The starting design was a 65-residue minibinder modelled against a TubC N-terminal docking domain-containing protein from an Actinomycetota bacterium. All structures and binding effects described here were computed, and none was measured.

Target sequence: MKARDLVADLRRRGVELVPDGDRVIVDAPAGVIDERVRELLAENKPAIVKLLQWERRKRREADRMGLVIEWAKERGWIALHYPTTGEWHHVRASECLPWVVDAAKARARQQGRGRG

Starting design: QSFEEIYSLILQPGAVYMLPNGLYLIYDDPEYDEYTEEERAEIRRKYRLVPVGEIDGRTVYRKSQ

Predicted structure:
């Protein structure tokens, strides 16, 4: 099984995965992490760490560039704003890395919170 | 291309996106090495992609329909 497929399946089931050095911090709903899942995580640990670090590097570079990520008006789409050039891009959320979707969610919470 | 730089931070490997000229690319990430030819073939079939050339060593596609 590929690490990407395992991570994608676990994320669909509500599992959060965070790299911590050579380890993975796993936060999951009750019952999702059974013995078989634990075996798969152990078998794929180095590849999972590599994948998660790769995603984190992408997120960090986007942050450095000042890229603004938010939900677009149309459902299922993400709006990307690059203030340096004034460019806007729209991408279907299903084509985006998971961290991008998470960033859109976080921005929505921040905006809702700041407005009441 | 600045949009390609942005997309390289955003897109999942295997994402299908359209160029300004109306042709398509399948996103390949230089650091992602778990992506197989079988998976590429499945994407080509799913999105009905037909190869029509290359840009910078990357295959460019049109849709068959």
């Amino acid at each position: 099984m590929k690490a990407r497929d395992l991570v994608a399946d676990l994320r669909r089931r509500g599992v959060e995965l965070v790299p911590d050095g050579d380890r993975v911090i796993v936060d999951a709903p009750a019952g999702v992490i059974d013995e078989r899942v634990r075996e798969l995580l152990a078998e794929n640990k180095p590849a999972i760490v590599k994948l998660l670090q790769w995603e984190r590097r992408k997120r960090r570079e986007a942050d450095r560039m000042g890229l603004v990520i938010e939900w677009a008006k149309e459902r299922g789409w993400i709006a990307l704003h690059y203030p340096t050039t004034g460019e806007w891009h729209h991408v279907r959320a299903s084509e985006c890395l998971p961290w991008v979707v998470d960033a859109a969610k976080a921005r929505a919470r921040q905006q809702g919170r700041g407005r009441g | 291309q600045s949009f390609e730089e942005i997309y390289s931070l955003i897109l999942q490997p295997g994402a299908v996106y359209m160029l300004p000229n109306g042709l398509y690319l399948i996103y390949d990430d230089p650091e992602y090495d778990e992506y197989t030819e079988e998976e590429r073939a499945e994407i080509r079939r799913k999105y009905r992609l037909v190869p029509v050339g290359e840009i910078d060593g990357r295959t460019v596609y049109r849709k068959s329909q």

The binder's first helix lay across a largely hydrophobic surface, with Ile6 against target Leu67 and Tyr82, Leu9 against target Lys58, Glu61 and Ala62, and Ile10 among target Leu67, Leu80, Cys96, Trp99 and Val100. The following loop ran along target residues 94–97. A second, acidic binder loop, including Asp29 and Tyr32, met target Trp54 and the basic residues around it. Each round applied its edits to the parent, the best design up to that point.

## Round 1: positions 7 and 12

Tyr7→Met/Gln12→Lys was predicted to improve binding, and this design became the parent. Tyr7 had rested on target His89 and Val91, whereas Met7 only grazed Leu80 and His89, and binder Phe3 now packed against His89. Lys12 gave up the glutamine's hydrogen bonds to target Arg4 and Cys96 but kept those to the backbone of Ser94 and Glu95. A positive charge near Glu95 may have helped, although no salt bridge formed and the edits were not tested separately.

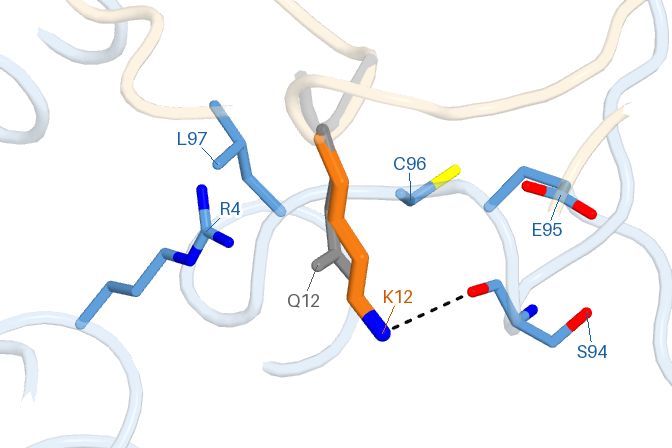
Gln12→Lys beside target Arg4 and residues 94–97, with the old side chain in gray, the new one in orange and target residues in blue. Dashes in these pictures mark polar contacts in a single prediction; the text goes by what most predictions agree on, which may be fewer bonds.

## Round 2: positions 3, 10 and 34

Phe3→Ile/Ile10→Val/Glu34→Gln was predicted to impair binding. Val10 kept the backbone hydrogen bond to target Leu97 but, being a carbon shorter, no longer reached Leu67, Cys96 or Trp99. Ile3 still touched target His89, while Gln34 lost a backbone hydrogen bond to target Lys2. An underfilled hydrophobic pocket at position 10 was a plausible cause.

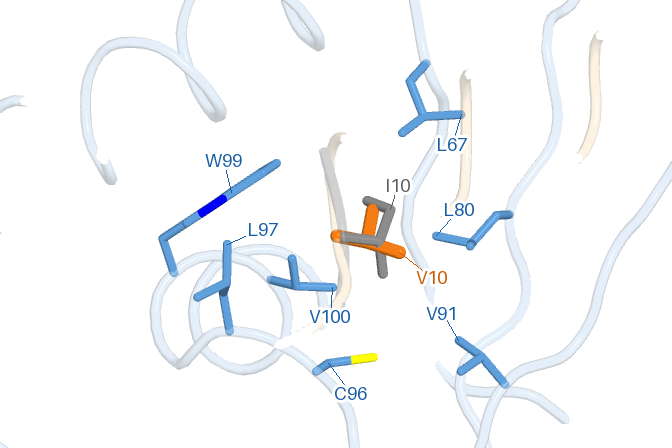
Ile10→Val among target Leu67, Leu80, Cys96, Trp99 and Val100.

## Round 3: positions 33 and 47

Asp33→Glu/Tyr47→Arg left predicted binding essentially unchanged, and the parent was retained. Neither acid at position 33 held a steady contact with the target. In the binder's second helix, Arg47 replaced the tyrosine's hydrogen bond to target Glu95 with a salt bridge, an exchange of polar contacts that brought no evident benefit here.

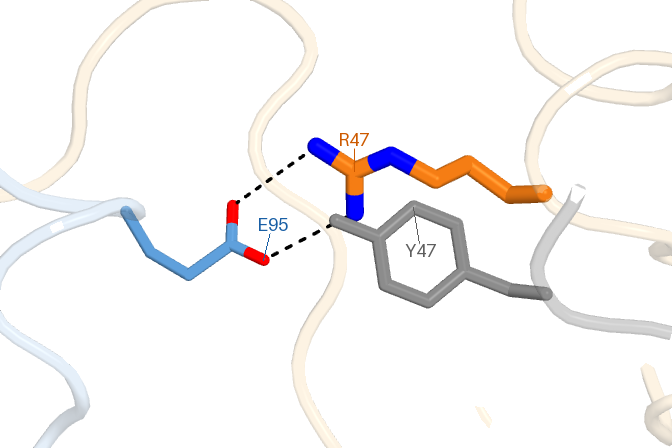
Tyr47→Arg beside target Glu95.

## Round 4: positions 31, 34 and 35

With Glu31→Asp/Glu34→Asn/Tyr35→Pro, binding was predicted to improve, and all three loop edits were carried forward. The contacts did not explain the gain. Asp31 lost the salt bridge to target Arg57, Asn34 lost the backbone hydrogen bond to target Lys2, and Pro35 lost the tyrosine's packing against target Arg4. Proline restricts the backbone and may have steadied the loop, but its effect was not isolated.

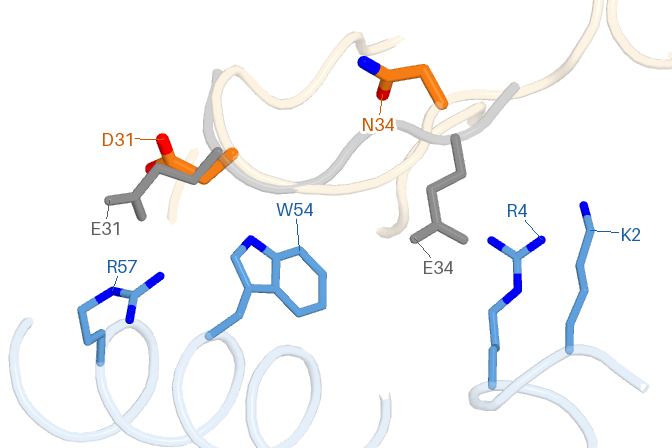
Glu31→Asp and Glu34→Asn with target Lys2, Arg4, Trp54 and Arg57.

## Round 5: positions 12 and 32

Lys12→Leu/Tyr32→Phe made little difference to predicted binding and was not adopted. Leu12 lost the hydrogen bond to target Ser94 but preserved the backbone bond to Glu95 and the packing along residues 95–97. Phe32 stayed on target Leu51 and Trp54 and also reached Lys50. Neither the lysine's charge nor the tyrosine's hydroxyl appeared essential.

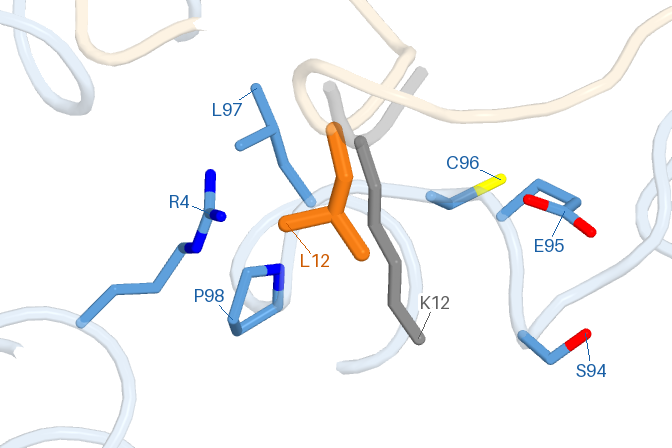
Lys12→Leu beside target Arg4 and residues 94–98.

## Round 6: positions 3, 9 and 31

Phe3→Leu/Leu9→Phe/Asp31→Glu was predicted to impair binding severely. Phe9 remained on target Glu61 and Ala62 but exchanged contact with Lys58 for Met65. Leu3 still packed against target His89, and Glu31 recovered the salt bridge to target Arg57. The contacts showed no obvious defect, though a rigid ring may fit the target helix less well than leucine does.

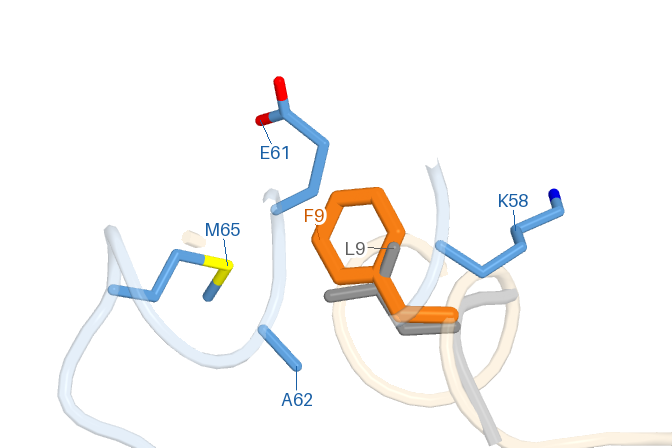
Leu9→Phe against target Lys58, Glu61, Ala62 and Met65.

## Round 7: positions 8, 9 and 16

For Ser8→Asp/Leu9→Glu/Val16→Ala, the prediction was impaired binding. Asp8 and Ala16 kept their backbone hydrogen bonds to target Lys58 and Glu95, respectively. Glu9, however, lost the leucine's packing on target Lys58 and Ala62 and brought a negative charge close to Glu61. That repulsion probably contributed, and new polar contacts from binder Tyr27 and Glu39 did not make up the loss.

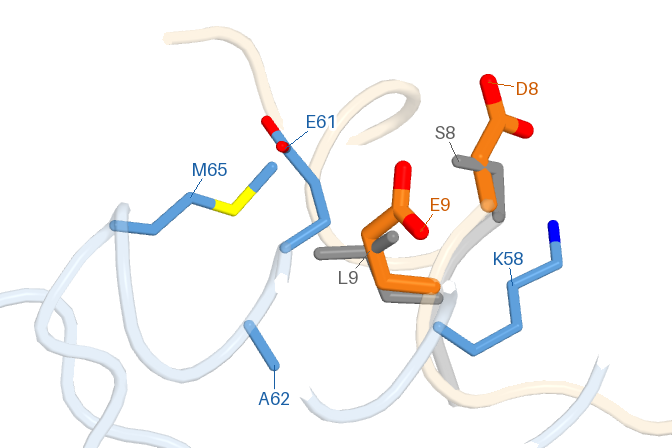
Leu9→Glu and Ser8→Asp with target Lys58, Glu61, Ala62 and Met65.

## Round 8: positions 12 and 15

Lys12→Leu/Ala15→Arg was predicted to impair binding sharply. Leu12 made the same contacts as in round 5, where it was tolerated, which pointed to Arg15. Ala15, in the binder's first strand, had sat against target Glu95, but the arginine merely brushed Ser94. Binder Val16 and Tyr47 also lost their hydrogen bonds to Glu95, suggesting that bulk disrupted this close approach despite the complementary charge.

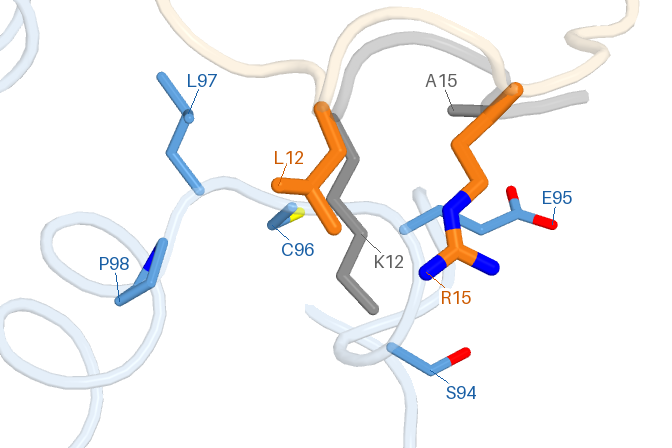
Lys12→Leu and Ala15→Arg along target residues 94–98.

## Round 9: positions 8, 9 and 13

After Ser8→Asp/Leu9→Ile/Pro13→Val, predicted binding stayed about level, so the parent stood. Ile9 packed on target Glu61, Ala62, Met65 and Trp99, and Val13 kept the proline's contact with Trp54 while adding Arg4. The binder gained polar contacts to target Lys2 and Arg4, but its Ile6 left Tyr82. Asp8 again kept its backbone bond, and its presence in this neutral result made it a less likely cause of the loss in round 7.

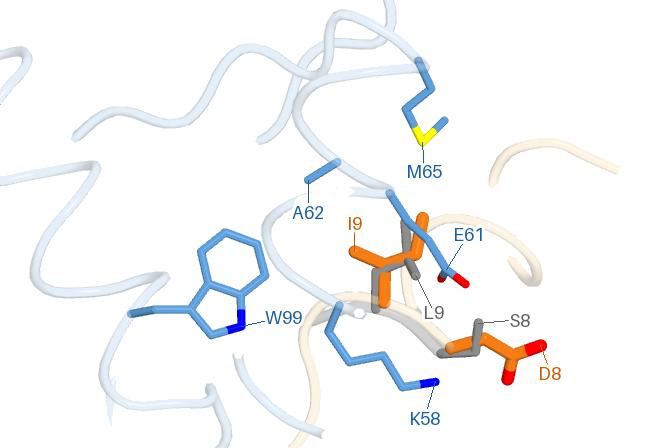
Leu9→Ile and Ser8→Asp with target Lys58, Glu61, Ala62, Met65 and Trp99.

## Round 10: positions 6 and 29

Ile6→Met/Asp29→Ser was predicted to impair binding greatly. Met6 kept the contacts with target Leu67 and Tyr82 and extended to Leu80 and His89. Asp29 had hydrogen-bonded to target Trp54, packed against it and formed a salt bridge with Lys58, whereas the neutral Ser29 scarcely reached Trp54. Losing this anchor was the more visible explanation, but methionine's flexibility could also have carried a cost.

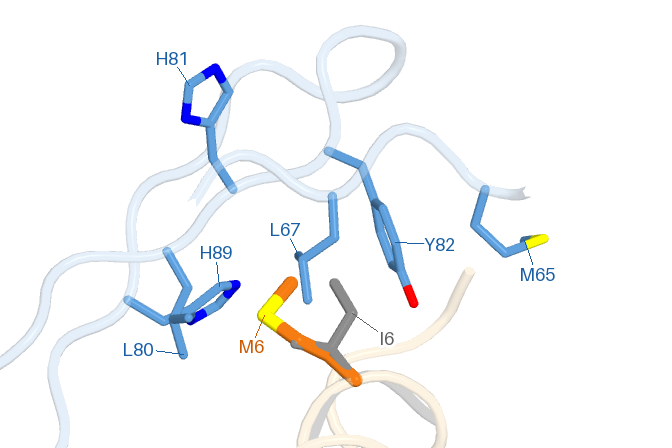
Ile6→Met among target Leu67, Leu80, Tyr82 and His89.

## Round 11: positions 11 and 33

Leu11→Thr/Asp33→Glu caused a large drop in predicted binding. Position 33 was marginal to the interface with either acid. Leu11 had packed against target Glu95, but the shorter, more polar threonine made only glancing contact, and binder Val16 lost its backbone hydrogen bond to Glu95. The leucine may therefore have helped seat the neighbouring strand on the target.

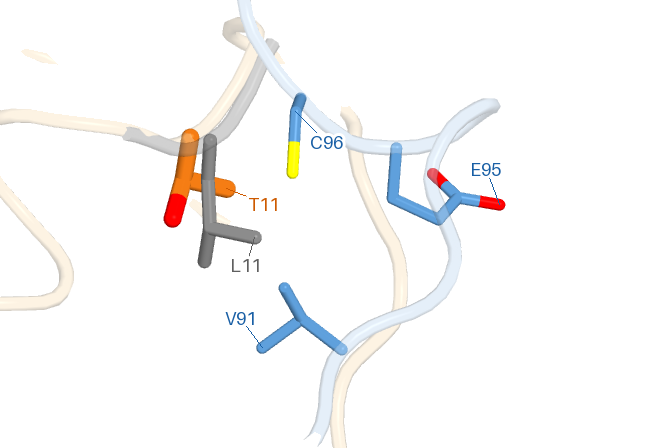
Leu11→Thr near target Val91, Glu95 and Cys96.

## Round 12: positions 10, 12 and 13

The combination Ile10→Met/Lys12→Arg/Pro13→Ala was predicted to impair binding. Met10 reached target Ile69 but left Leu67 and Cys96, and Ala13 lost the proline's contact with target Trp54. Arg12 preserved the lysine's contacts and added a salt bridge to target Glu95. Poorer nonpolar packing seemed to outweigh any benefit from the new charge pair.

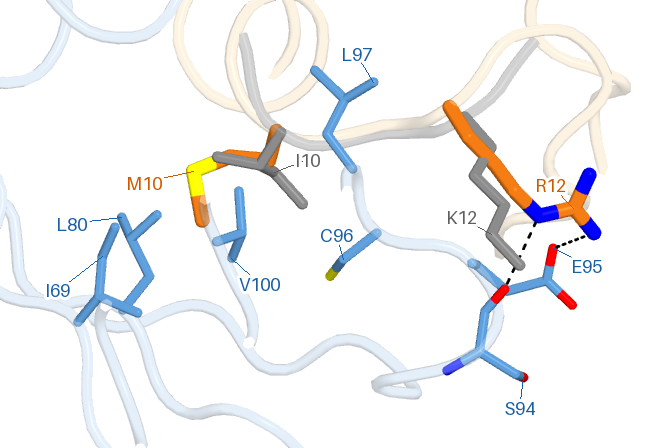
Ile10→Met and Lys12→Arg with target Ile69, Leu80, residues 94–97 and Val100.

## Round 13: positions 3 and 6

With Phe3→Lys/Ile6→Met, binding was predicted to be much impaired. Lys3 still lay against target His89, though with a charged, flexible chain in place of a ring. Met6 this time touched only target Tyr82 and lost Leu67. Both designs containing Met6 had fared badly, consistent with a preference for the compact isoleucine, but each carried another edit.

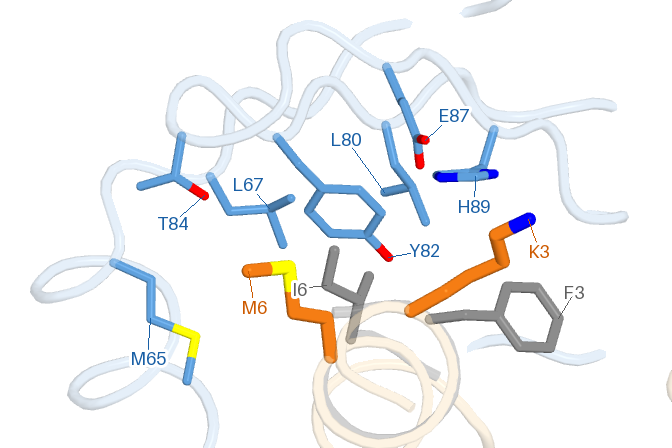
Ile6→Met and Phe3→Lys near target Leu67, Leu80, Tyr82 and His89.

## Round 14: positions 3 and 32

Phe3→Tyr/Tyr32→Met had no appreciable effect on predicted binding and was set aside. Tyr3 kept an aromatic ring against target His89, and Met32 covered target Lys50, Leu51 and Trp54, as phenylalanine had in round 5. Position 32 thus appeared to need only a sizeable hydrophobic side chain, aromatic or otherwise.

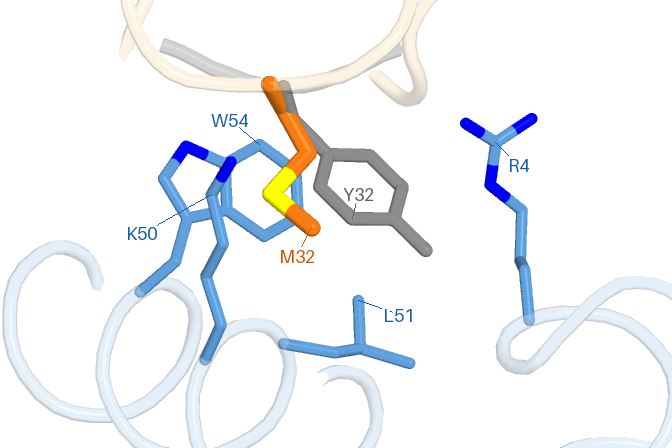
Tyr32→Met beside target Arg4, Lys50, Leu51 and Trp54.

## Round 15: positions 11 and 15

Leu11→Val/Ala15→Arg was predicted to impair binding severely. The complex could not be modelled reliably, so no new contacts could be assigned. Both original residues had packed against target Glu95. The result agreed with rounds 8 and 11 in suggesting that this site tolerates neither a shorter residue at 11 nor a bulky one at 15.

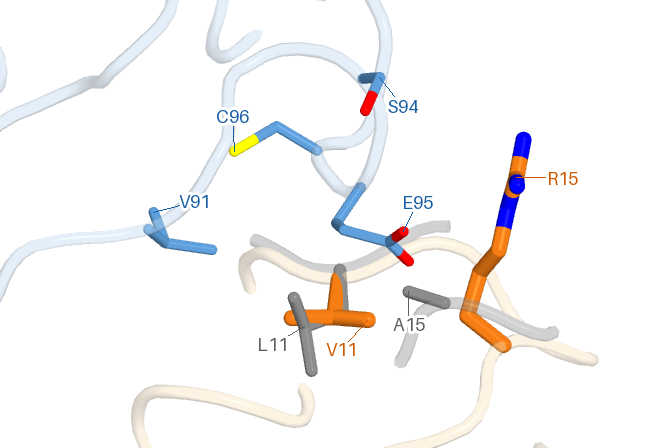
Leu11→Val and Ala15→Arg near target Val91, Ser94, Glu95 and Cys96.

## Round 16: positions 3, 8 and 31

Phe3→Leu/Ser8→Tyr/Asp31→Glu was predicted to impair binding. Leu3 lost hold of target His89, although Tyr8 added packing on target Lys58 to its backbone bond and Glu31 packed on target Trp54. Round 6 shared the edits at 3 and 31 and fared worse still, which suggested that this pair was unfavourable and that either Phe9 deepened the loss or Tyr8 softened it.

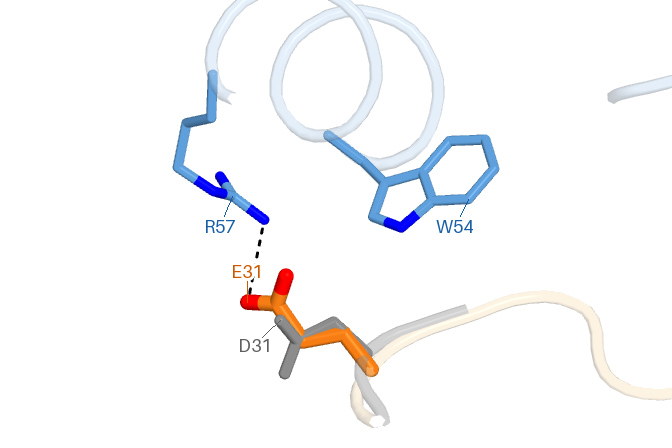
Asp31→Glu beside target Trp54 and Arg57.

## Round 17: positions 3, 10 and 39

Phe3→Leu/Ile10→Trp/Glu39→Tyr led to a steep fall in predicted binding, and the binder's placement was too uncertain for contacts to be read. Glu39 had only skimmed target Lys2, whereas Ile10 had been surrounded by hydrophobic target residues. Tryptophan was probably too large for that pocket, though Leu3 had also appeared in other weakened designs.

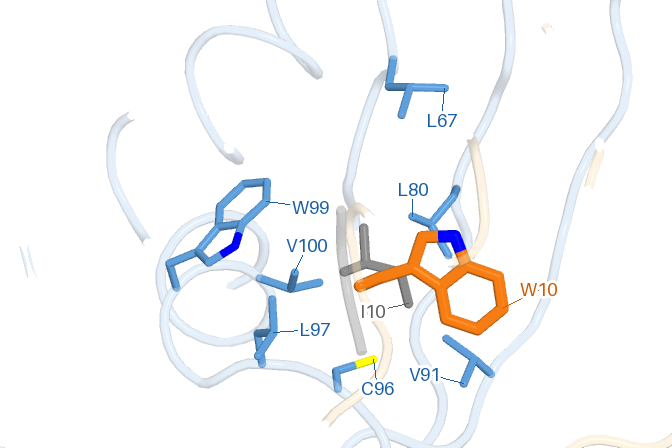
Ile10→Trp among target Leu67, Leu80, Val91, Trp99 and Val100.

## Round 18: positions 33 and 47

Asp33→Glu/Tyr47→Arg was predicted to improve binding, and this design became the parent. Glu33, like the aspartate, hardly met target Arg4, while Arg47 turned a hydrogen bond with target Glu95 into a salt bridge. The same pair had formed that bridge without benefit in round 3. The loop edits adopted since then may have changed its effect, but the contacts did not account for the difference.

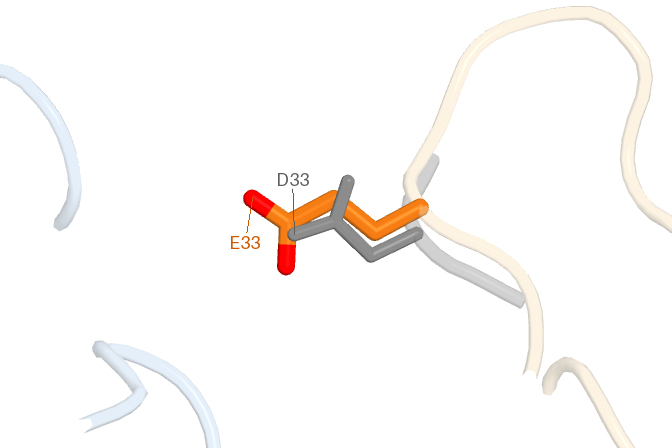
Asp33→Glu, with no target residue close enough to be drawn.

## The final design

The best design overall came from round 18 and carried Tyr7→Met/Gln12→Lys/Glu31→Asp/Asp33→Glu/Glu34→Asn/Tyr35→Pro/Tyr47→Arg. It was predicted to bind far better than the starting design, and its interface was modelled with confidence.

Final design: QSFEEIMSLILKPGAVYMLPNGLYLIYDDPDYENPTEEERAEIRRKRRLVPVGEIDGRTVYRKSQ

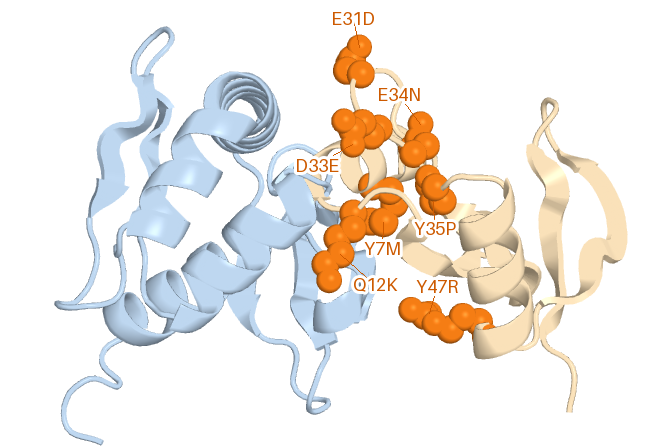
The final complex, with the target in pale blue, the binder in pale orange and side chains that differ from the start as orange spheres.

## What the target wants from a binder

Because edits always came in groups, preferences at single positions remain inferences. The predictions favoured a first helix with closely fitted hydrophobic side chains. Ile10 filled the pocket around target Leu80, Trp99 and Val100, and designs with a smaller, more flexible or much larger residue there all fared worse. Isoleucine was also preferred at 6, against target Leu67 and Tyr82, as were leucine or isoleucine at 9 and an aromatic ring at 3, against target His89.

Around target Glu95, the predictions favoured leucine at 11, a small alanine at 15 and intact backbone hydrogen bonds from 12 and 16. Position 12 accepted lysine or leucine, and Arg47 supplied a salt bridge whose value seemed to depend on context. At target Trp54, the favoured arrangement was proline or valine at 13, a large hydrophobic residue at 32, and Asp29 pairing with nearby Lys58.

The predictions argued against an acid or a large ring at 9, methionine at 6, a shortened side chain at 11, bulk at 15 and removal of the charge at 29. Added salt bridges were an unreliable guide, since several appeared in designs predicted to bind worse.